The target is a KfrA N-terminal DNA-binding domain-containing protein from Aquitalea.

Target sequence: MDNRMQVPTEVRDRIFSIANLLYEQSGRSEMPALDKVRELAGIDMVTASQVLKEWRKVLPASAAQLSGNTPEELSKIYNEMLSSVWECAKKIANQNLYAAQKSWEQERDELERLRLELSIAYDRQTQELIATQKQLSHQLSINTANENKLNQMLPKLHEFGTKAVSAQEKVTVLEETVQQLEHRLRTEPQESSFTPPQAADLANGAEAEQSDAGDRVSKFVKMS

The site combines a largely hydrophobic helix, a helical patch rich in lysine and arginine, and neighbouring loops. The binder is a three-helix minibinder of 92 residues.

Starting binder sequence: SRQARAFLRASQRLLDVIQQIIDAGDDDDELDGLEEELEDAYLDFSNVADAIIIAAWRRGDDDIQDALASLIALFYRVYSTGLALMERRRSR

Modelled complex:
């Protein structure tokens, strides 16, 4: 949006009055200075510039009645202007170089700040990596120790299983033996009735007592 | 720099017109063409100088503002002297 012509008529007329006043005060020999017009009108520099451009266009060209309106006088002023133009051009060029240097310094300082922040972030990530590697190493050590424990326990479990199977076989054999002896006692007393009436010889022999094996104990208690 | 080049171009254009006025004889047709070119060159210079003054004002560079204000005054003296010389030649 171009706002260059949004100047209120009151402001425009005020600036025109100030420009005309300054021009007449100089004897129509000097153009009103932009900064003086801004200062006297109490407005911003951009608005003053816009209105002064309009004022310069409306101002009729007039020949100043300067003493010495001769070719020599014009040549004298011309030579002054050559020197002044060169000095102004040097000032403008040096200021643009200085502004560029300031911009480059600011960019360099920002890049150094960012480099430092990245360095700090990198160091933090490196420390986290080291800590994680230590934790991993520790857990691997625990895992190895647990594996070694399990490997030691497996032969013991096998050994206990083998012993349990052997003990069960012994229990089975002893239970069979007890049953055989119990059976003989029932048939032997009838057979002893065929033998002579010496009952004392047949009354000897308290046999081996039972053993108790959990839920199989009821088999062992048969006497009757 | 772009501002320095724009300044030099506008200044050189104005200075060239003034040199042509100095070298011109009493040829009214040539002088009328120069008068219009002088006015255009002066207005163009004033616009370029104002832009540089505004940029300097924003930076707080009083030296450039003062130098350009003085140079604008010198250019106006040259411009009005050139107009007066051309008018004097035509009156003959």
């Amino acid at each position: 949006m171009d706002n260059r012509m949004q100047v209120p008529t009151e402001v425009r007329d005020r600036i025109f009055s100030i420009a005309n006043l300054l021009y007449e005060q100089s004897g129509r020999s000097e153009m009103p200075a932009l900064d003086k017009v801004r200062e006297l009108a109490g407005i911003d520099m951009v608005t003053a510039s816009q209105v002064l451009k309009e004022w310069r266009k409306v101002l009729p060209a007039s020949a100043a009645q300067l003493s010495g309106n001769t070719p020599e006088e014009l040549s004298k002023i011309y030579n002054e202007m050559l020197s002044s133009v060169w000095e102004c051009a040097k000032k403008i060029a040096n200021q643009n170089l200085y502004a560029a240097q300031k911009s480059w310094e600011q960019e360099r300082d920002e890049l150094e700040r960012l480099r430092l922040e990245l360095s700090i972030a990198y160091d933090r990530q490196t420390q986290e990596l080291i800590a994680t590697q230590k934790q991993l190493s520790h857990q691997l050590s625990i895992n190895t120790a647990n594996e070694n424990k399990l490997n030691q326990m497996l032969p013991k479990l096998h050994e206990f299983g083998t012993k349990a199977v052997s003990a069960q076989e012994k229990v089975t054999v002893l239970e069979e033996t007890v049953q055989q002896l119990e059976h003989r006692l029932r048939t032997e007393p009838q057979e002893s009735s065929f033998t002579p009436p010496q009952a004392a010889d047949l009354a000897n022999g308290a046999e081996a007592e039972q053993s108790d094996a959990g839920d199989r104990v009821s088999k062992f208690v048969k006497m009757s | 720099s772009r501002q320095a080049r724009a300044f030099l171009r506008a200044s050189q254009r104005l200075l060239d017109v003034i040199q042509q006025i100095i070298d011109a004889g009493d040829d009214d047709d040539e002088l009328d063409g120069l008068e219009e070119e002088l006015e255009d060159a002066y207005l163009d210079f004033s616009n370029v100088a104002d832009a540089i003054i505004i940029a300097a004002w924003r930076r707080g560079d009083d030296d450039i503002q003062d130098a350009l204000a003085s140079l604008i005054a010198l250019f106006y003296r040259v411009y009005s002297t050139g107009l007066a010389l051309m008018e004097r030649r035509r009156s003959r």

All structures are models, and each substitution's effect on binding is computed, not measured. Substitutions are always in the binder, and the starting design serves as the first lead.

## Design 1

Leucine goes in place of Ser46, which touches target Arg56, and tyrosine in place of Leu85, which touches target Pro71. The ranking is about level, so neither is kept. Leu46 retains the contact, while Tyr85 only grazes the target.

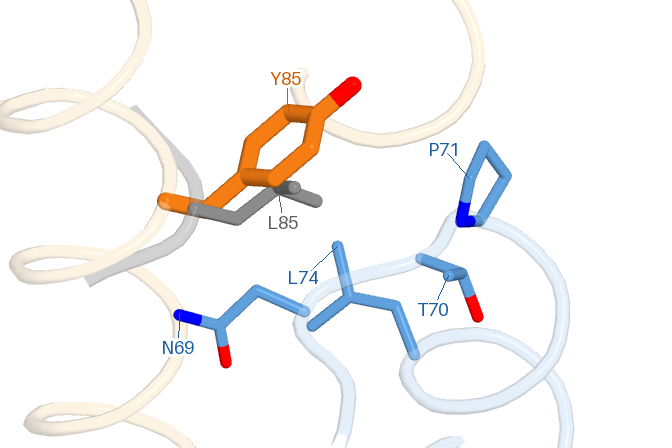
Tyrosine (orange) in place of Leu85 (gray), near target Asn69, Thr70, Pro71 and Leu74 (blue). Throughout, dashed lines are the polar contacts of just the one model drawn; the text follows the consensus of the predictions, so the two can differ.

## Design 2

Helix 3 takes phenylalanine in place of Ala73, which has no steady target contact. Predicted affinity increases, and this becomes the current lead. The ring lies along the target loop from Arg28 to Met31, probably covering surface that alanine cannot reach.

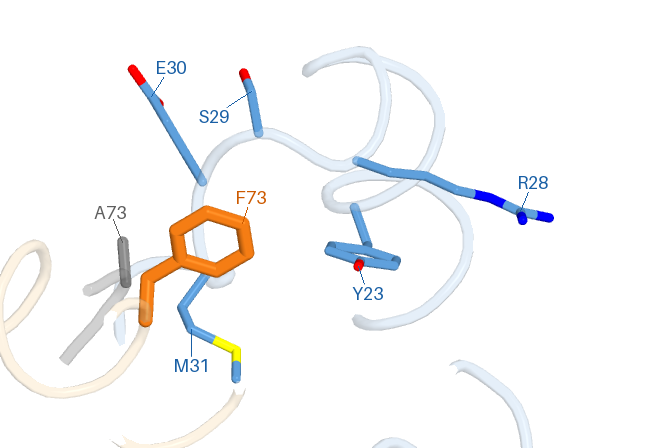
Phenylalanine in place of Ala73, near target Tyr23 and Arg28 to Met31.

## Design 3

Glutamine goes in place of Phe7, which rests on target Val85, Cys88, Ala89 and Ile92, and histidine in place of Arg88, which hydrogen-bonds to the target's Asn69 backbone. Predicted affinity holds steady, and the lead stays. Gln7 keeps Ile92 and hydrogen-bonds to the target's Ala89 backbone, perhaps offsetting lost packing. His88 still touches target Asn69.

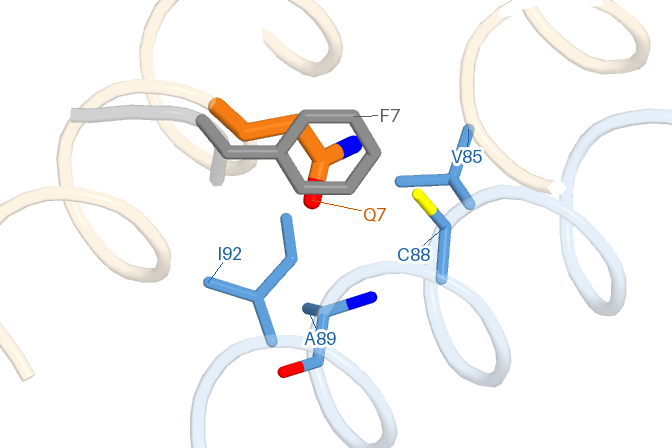
Glutamine in place of Phe7, near target Val85, Cys88, Ala89 and Ile92.

## Design 4

This design has serine in place of Ala4, beside target Ile92 and Ala93, and asparagine in place of Arg59, beside target Gln95. It ranks alongside the current lead and is set aside. Both new residues make only glancing contact, suggesting the original contacts contribute little.

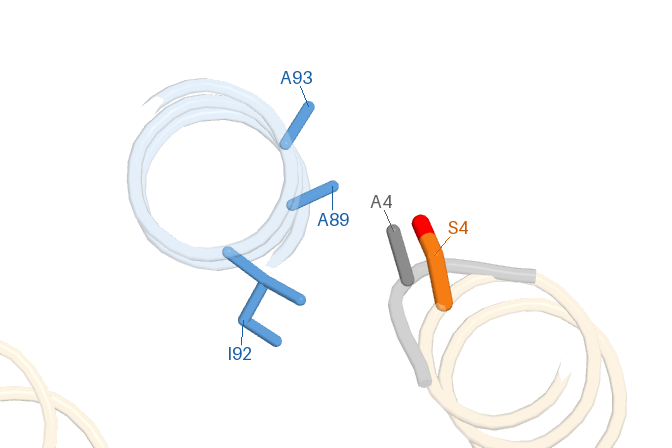
Serine in place of Ala4, near target Ala89, Ile92 and Ala93.

## Design 5

Glutamine goes in place of Tyr76, which meets target Met31, Leu59 and Ala63, and tyrosine in place of Leu85, which meets target Asn69 to Pro71. The ranking hardly moves, so the lead stands. Gln76 hydrogen-bonds to the target's Leu59 backbone, possibly compensating for the missing ring, while Tyr85 keeps only Pro71.

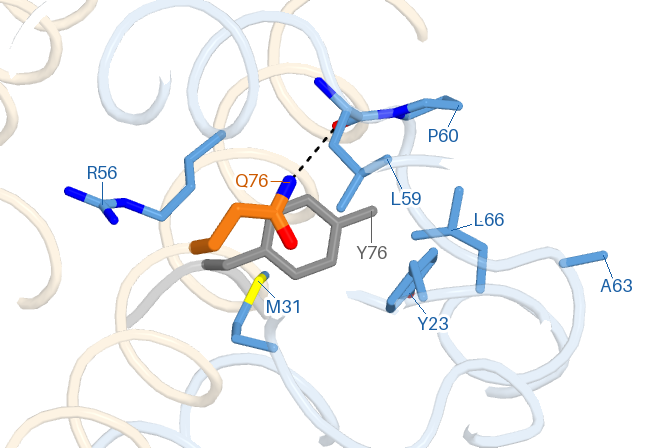
Glutamine in place of Tyr76, near target Met31, Arg56 and Leu59.

## Design 6

Aspartate goes in place of Ser46, which skims target Lys53 and Arg56, and tyrosine in place of Arg88, the partner of target Asn69. The design ranks lower. Asp46 forms a salt bridge with Arg56, but Tyr88 has no steady contact, and binder Arg77 loses its bridge to target Glu80. The losses may outweigh the gain.

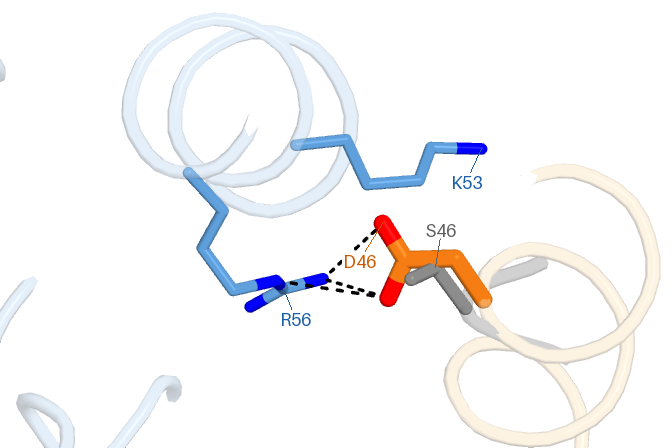
Aspartate in place of Ser46, near target Lys53 and Arg56.

## Design 7

Helix 2 takes leucine in place of Asp50, which hydrogen-bonds to Ser49, touches Lys53 and forms a salt bridge with Arg56 on the target. Predicted affinity decreases sharply, and the binder cannot be placed reliably. Leucine can make neither polar bond, which likely explains the drop.

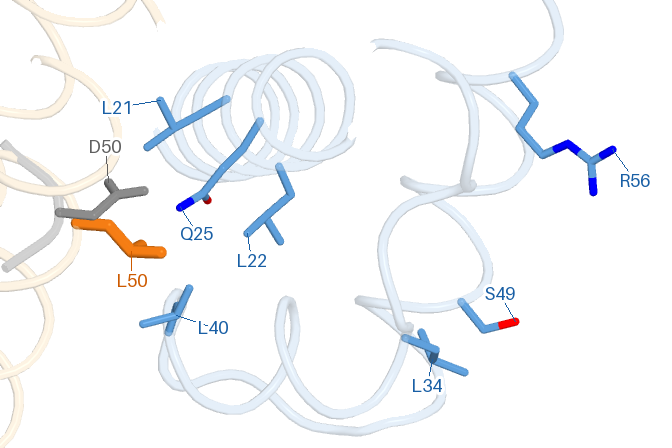
Leucine in place of Asp50, with target Leu34, Ser49 and Arg56.

## Design 8

Leucine goes in place of Ile18, which sits against target Leu74, Tyr78 and Met81, and proline in place of Arg88, bonded to target Asn69. This ranks below the current lead. Leu18 keeps the same partners, whereas Pro88 loses its contact and may disturb the end of helix 3, though the substitutions are not tested separately.

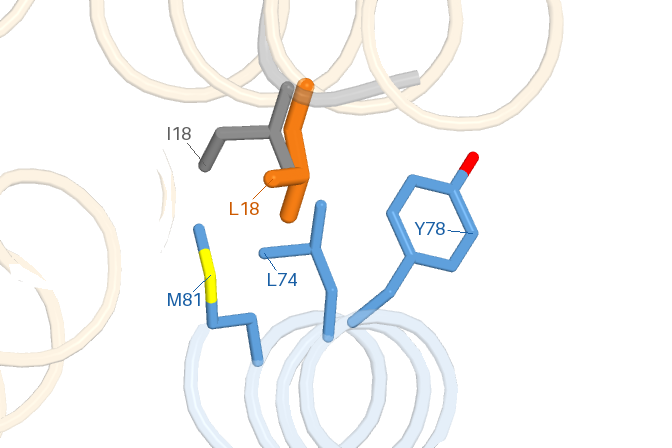
Leucine in place of Ile18, near target Leu74, Tyr78 and Met81.

## Design 9

Arginine goes in place of Ser46, at the edge of target Lys53 and Arg56, and alanine in place of Asp50, bonded to target Ser49 and Arg56. The design ranks far lower, with no dependable model of the complex. Losing the carboxylate again is a likely cause, and arginine may add repulsion at this basic patch.

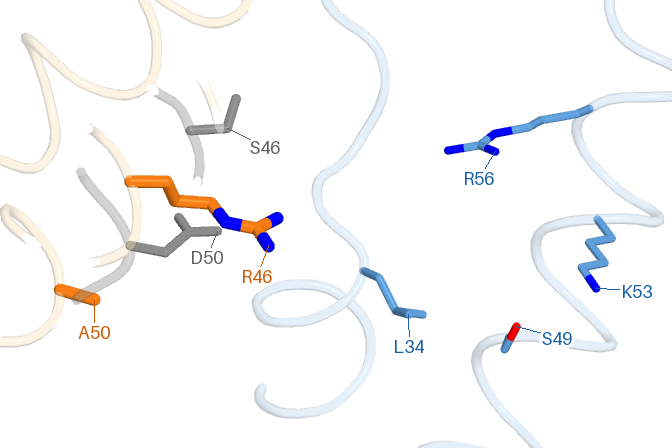
Alanine in place of Asp50 and arginine in place of Ser46, with target Ser49, Lys53 and Arg56.

## Design 10

Glutamate goes in place of Trp57, which contacts target Asp35, Arg38 and Met45, and isoleucine in place of Tyr76, which contacts target Met31, Leu59 and Ala63. Predicted affinity decreases. Glu57 pairs with Arg38 but sits near the like-charged Asp35, and Ile76 loses Ala63. Repulsion and reduced packing could both contribute.

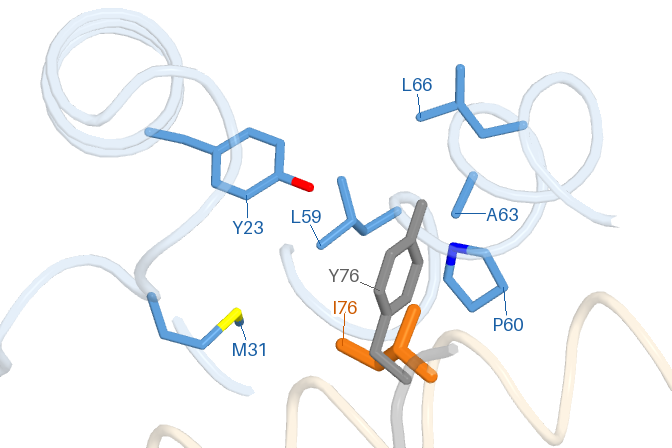
Isoleucine in place of Tyr76, near target Met31, Leu59 and Ala63.

## Design 11

This design has tyrosine in place of Ser1, hydrogen-bonded to target Asn96, and asparagine in place of Trp57, hydrogen-bonded to target Asp35. It ranks far lower, and no reliable bound arrangement emerges. Loss of the large ring would fit design 10 too, but Tyr1 may share the blame.

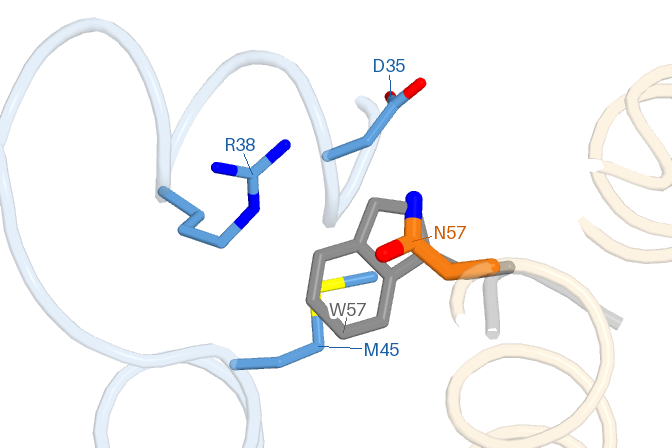
Asparagine in place of Trp57, with target Asp35, Arg38 and Met45.

## Design 12

Leucine goes in place of Ser46, which brushes target Lys53 and Arg56, and asparagine in place of Ala69, which scarcely reaches target Met31. The design ranks higher, and both are carried forward. Leu46 settles against both basic residues, while binder Asn69 hydrogen-bonds to the Met31 backbone and touches target Ala33. Since Leu46 brings no evident gain in design 1, the new bond may matter more, though neither is tested alone.

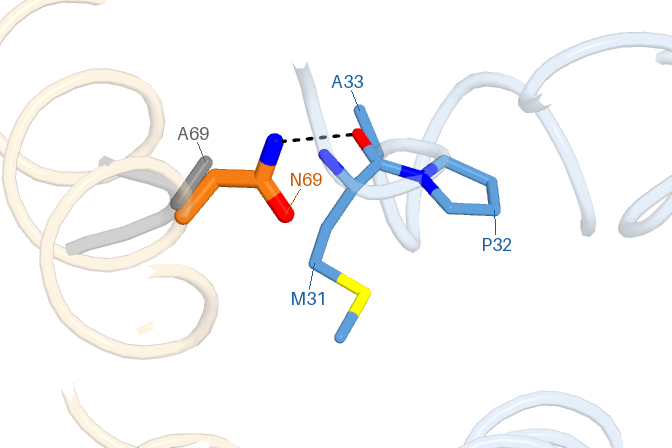
Asparagine in place of Ala69, near target Met31, Pro32 and Ala33.

## Design 13

Helix 3 takes methionine in place of Gln65, which lightly contacts target Asp35. Predicted affinity is essentially unchanged, so glutamine stays. Met65 rests against Asp35, but a nonpolar side chain probably gains little from a carboxylate.

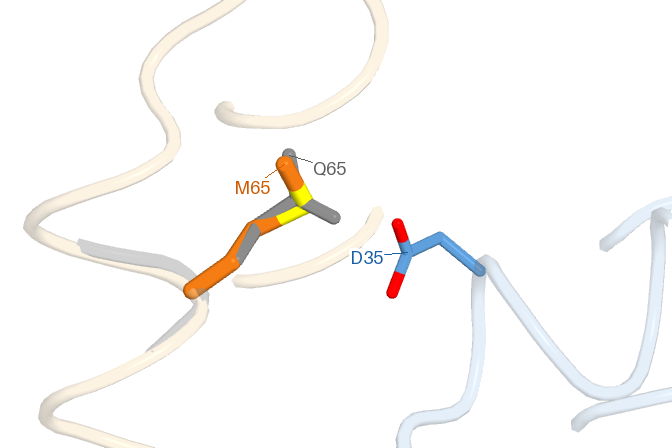
Methionine in place of Gln65, near target Asp35.

## Design 14

Phenylalanine goes in place of Leu14, which lacks a steady target contact, and aspartate in place of Asn47, hydrogen-bonded to target Lys53. Predicted affinity increases, making this the current lead. Phe14 reaches target Met81, and Asp47 forms a salt bridge with Lys53. Hydrophobic packing, charge pairing or both may be responsible.

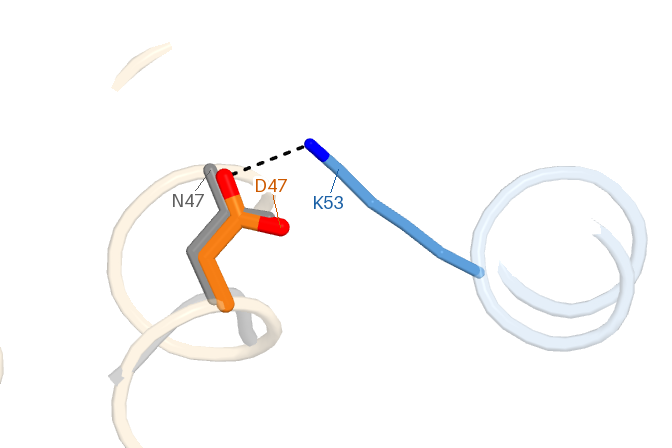
Aspartate in place of Asn47, near target Lys53.

## Design 15

Helix 1 takes leucine in place of Phe7, which covers target Val85, Cys88, Ala89 and Ile92. The ranking is about the same, and phenylalanine stays. Leu7 makes only faint contact, suggesting, with design 3, that this ring is dispensable.

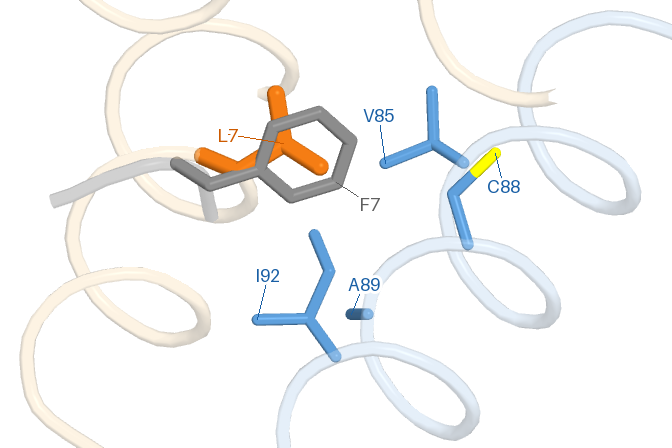
Leucine in place of Phe7, near target Val85, Cys88, Ala89 and Ile92.

## Design 16

Glutamate goes in place of Leu43, which touches target Lys53 and Lys57, and tryptophan in place of binder Asn69, bonded to the target's Met31 backbone. Predicted affinity decreases steeply. Glu43 forms salt bridges with both lysines, but Trp69 loses the backbone bond and shifts onto target Ala33 and Leu34. That loss and the added bulk may dominate, although Glu43 cannot be cleared.

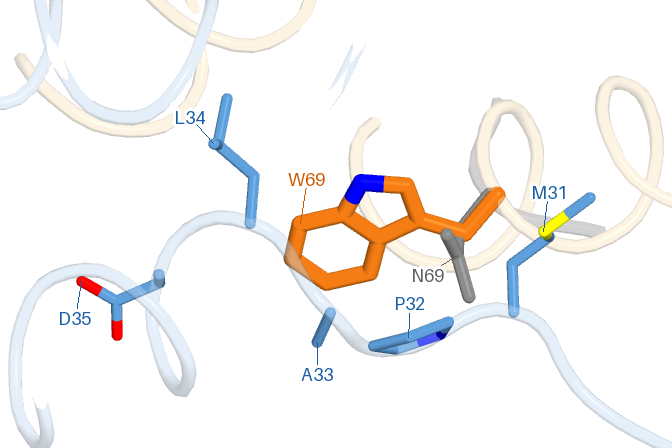
Tryptophan in place of binder Asn69, near target Met31 to Asp35.

## Design 17

Glycine goes in place of Val78, which touches target Ile77 and Met81, and methionine in place of Thr81, which touches target Leu74. The design ranks higher, and both are kept. Gly78 makes little contact, while binder Met81 extends to target Gly68, Glu73 and Ile77. Glycine may make room for a closer fit, but the two effects are not separated.

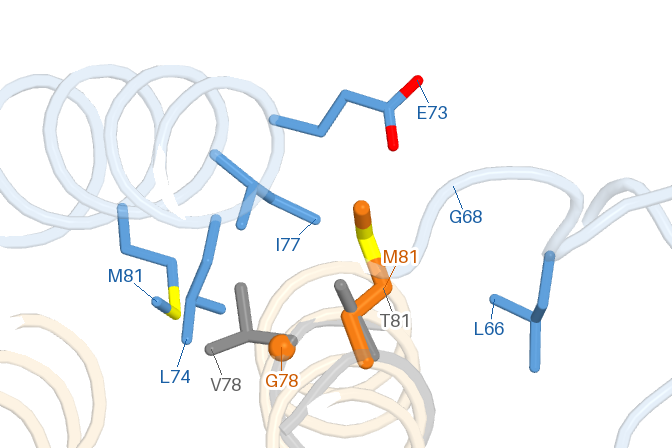
Methionine in place of Thr81 and glycine in place of Val78, near target Gly68, Glu73, Leu74, Ile77 and Met81.

## What the predictions favor

Design 17 is the overall best and ranks far higher than the start. It carries Phe14, Leu46, Asp47, Asn69, Phe73, Gly78 and Met81.

Final binder sequence: SRQARAFLRASQRFLDVIQQIIDAGDDDDELDGLEEELEDAYLDFLDVADAIIIAAWRRGDDDIQDALNSLIFLFYRGYSMGLALMERRRSR

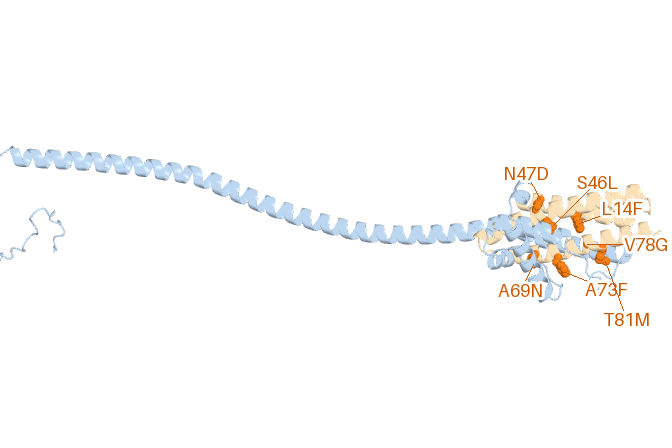
The final complex, with the target pale blue, the binder pale orange and side chains that differ from the start as orange spheres.

Facing the target's basic patch, the predictions favor acidic residues on binder helix 2, most clearly Asp50 against target Arg56, with Asp47 against target Lys53. Along the target loop around Met31, they favor an aromatic ring at binder position 73 and a compact hydrogen-bonding side chain at 69. The target's hydrophobic helix is matched by nonpolar binder residues, including Phe14, Leu15, Ile18 and Met81, the last accompanied by Gly78.

Binder positions 4, 7, 59, 65 and 85 tolerate the substitutions tried. The predictions argue against removing Asp50 and, on the less direct evidence of paired substitutions, against a smaller polar residue in place of Trp57, a bulky ring at binder position 69, or a residue at 88 that loses touch with target Asn69. An extra salt bridge does not ensure higher predicted affinity when other contacts are given up.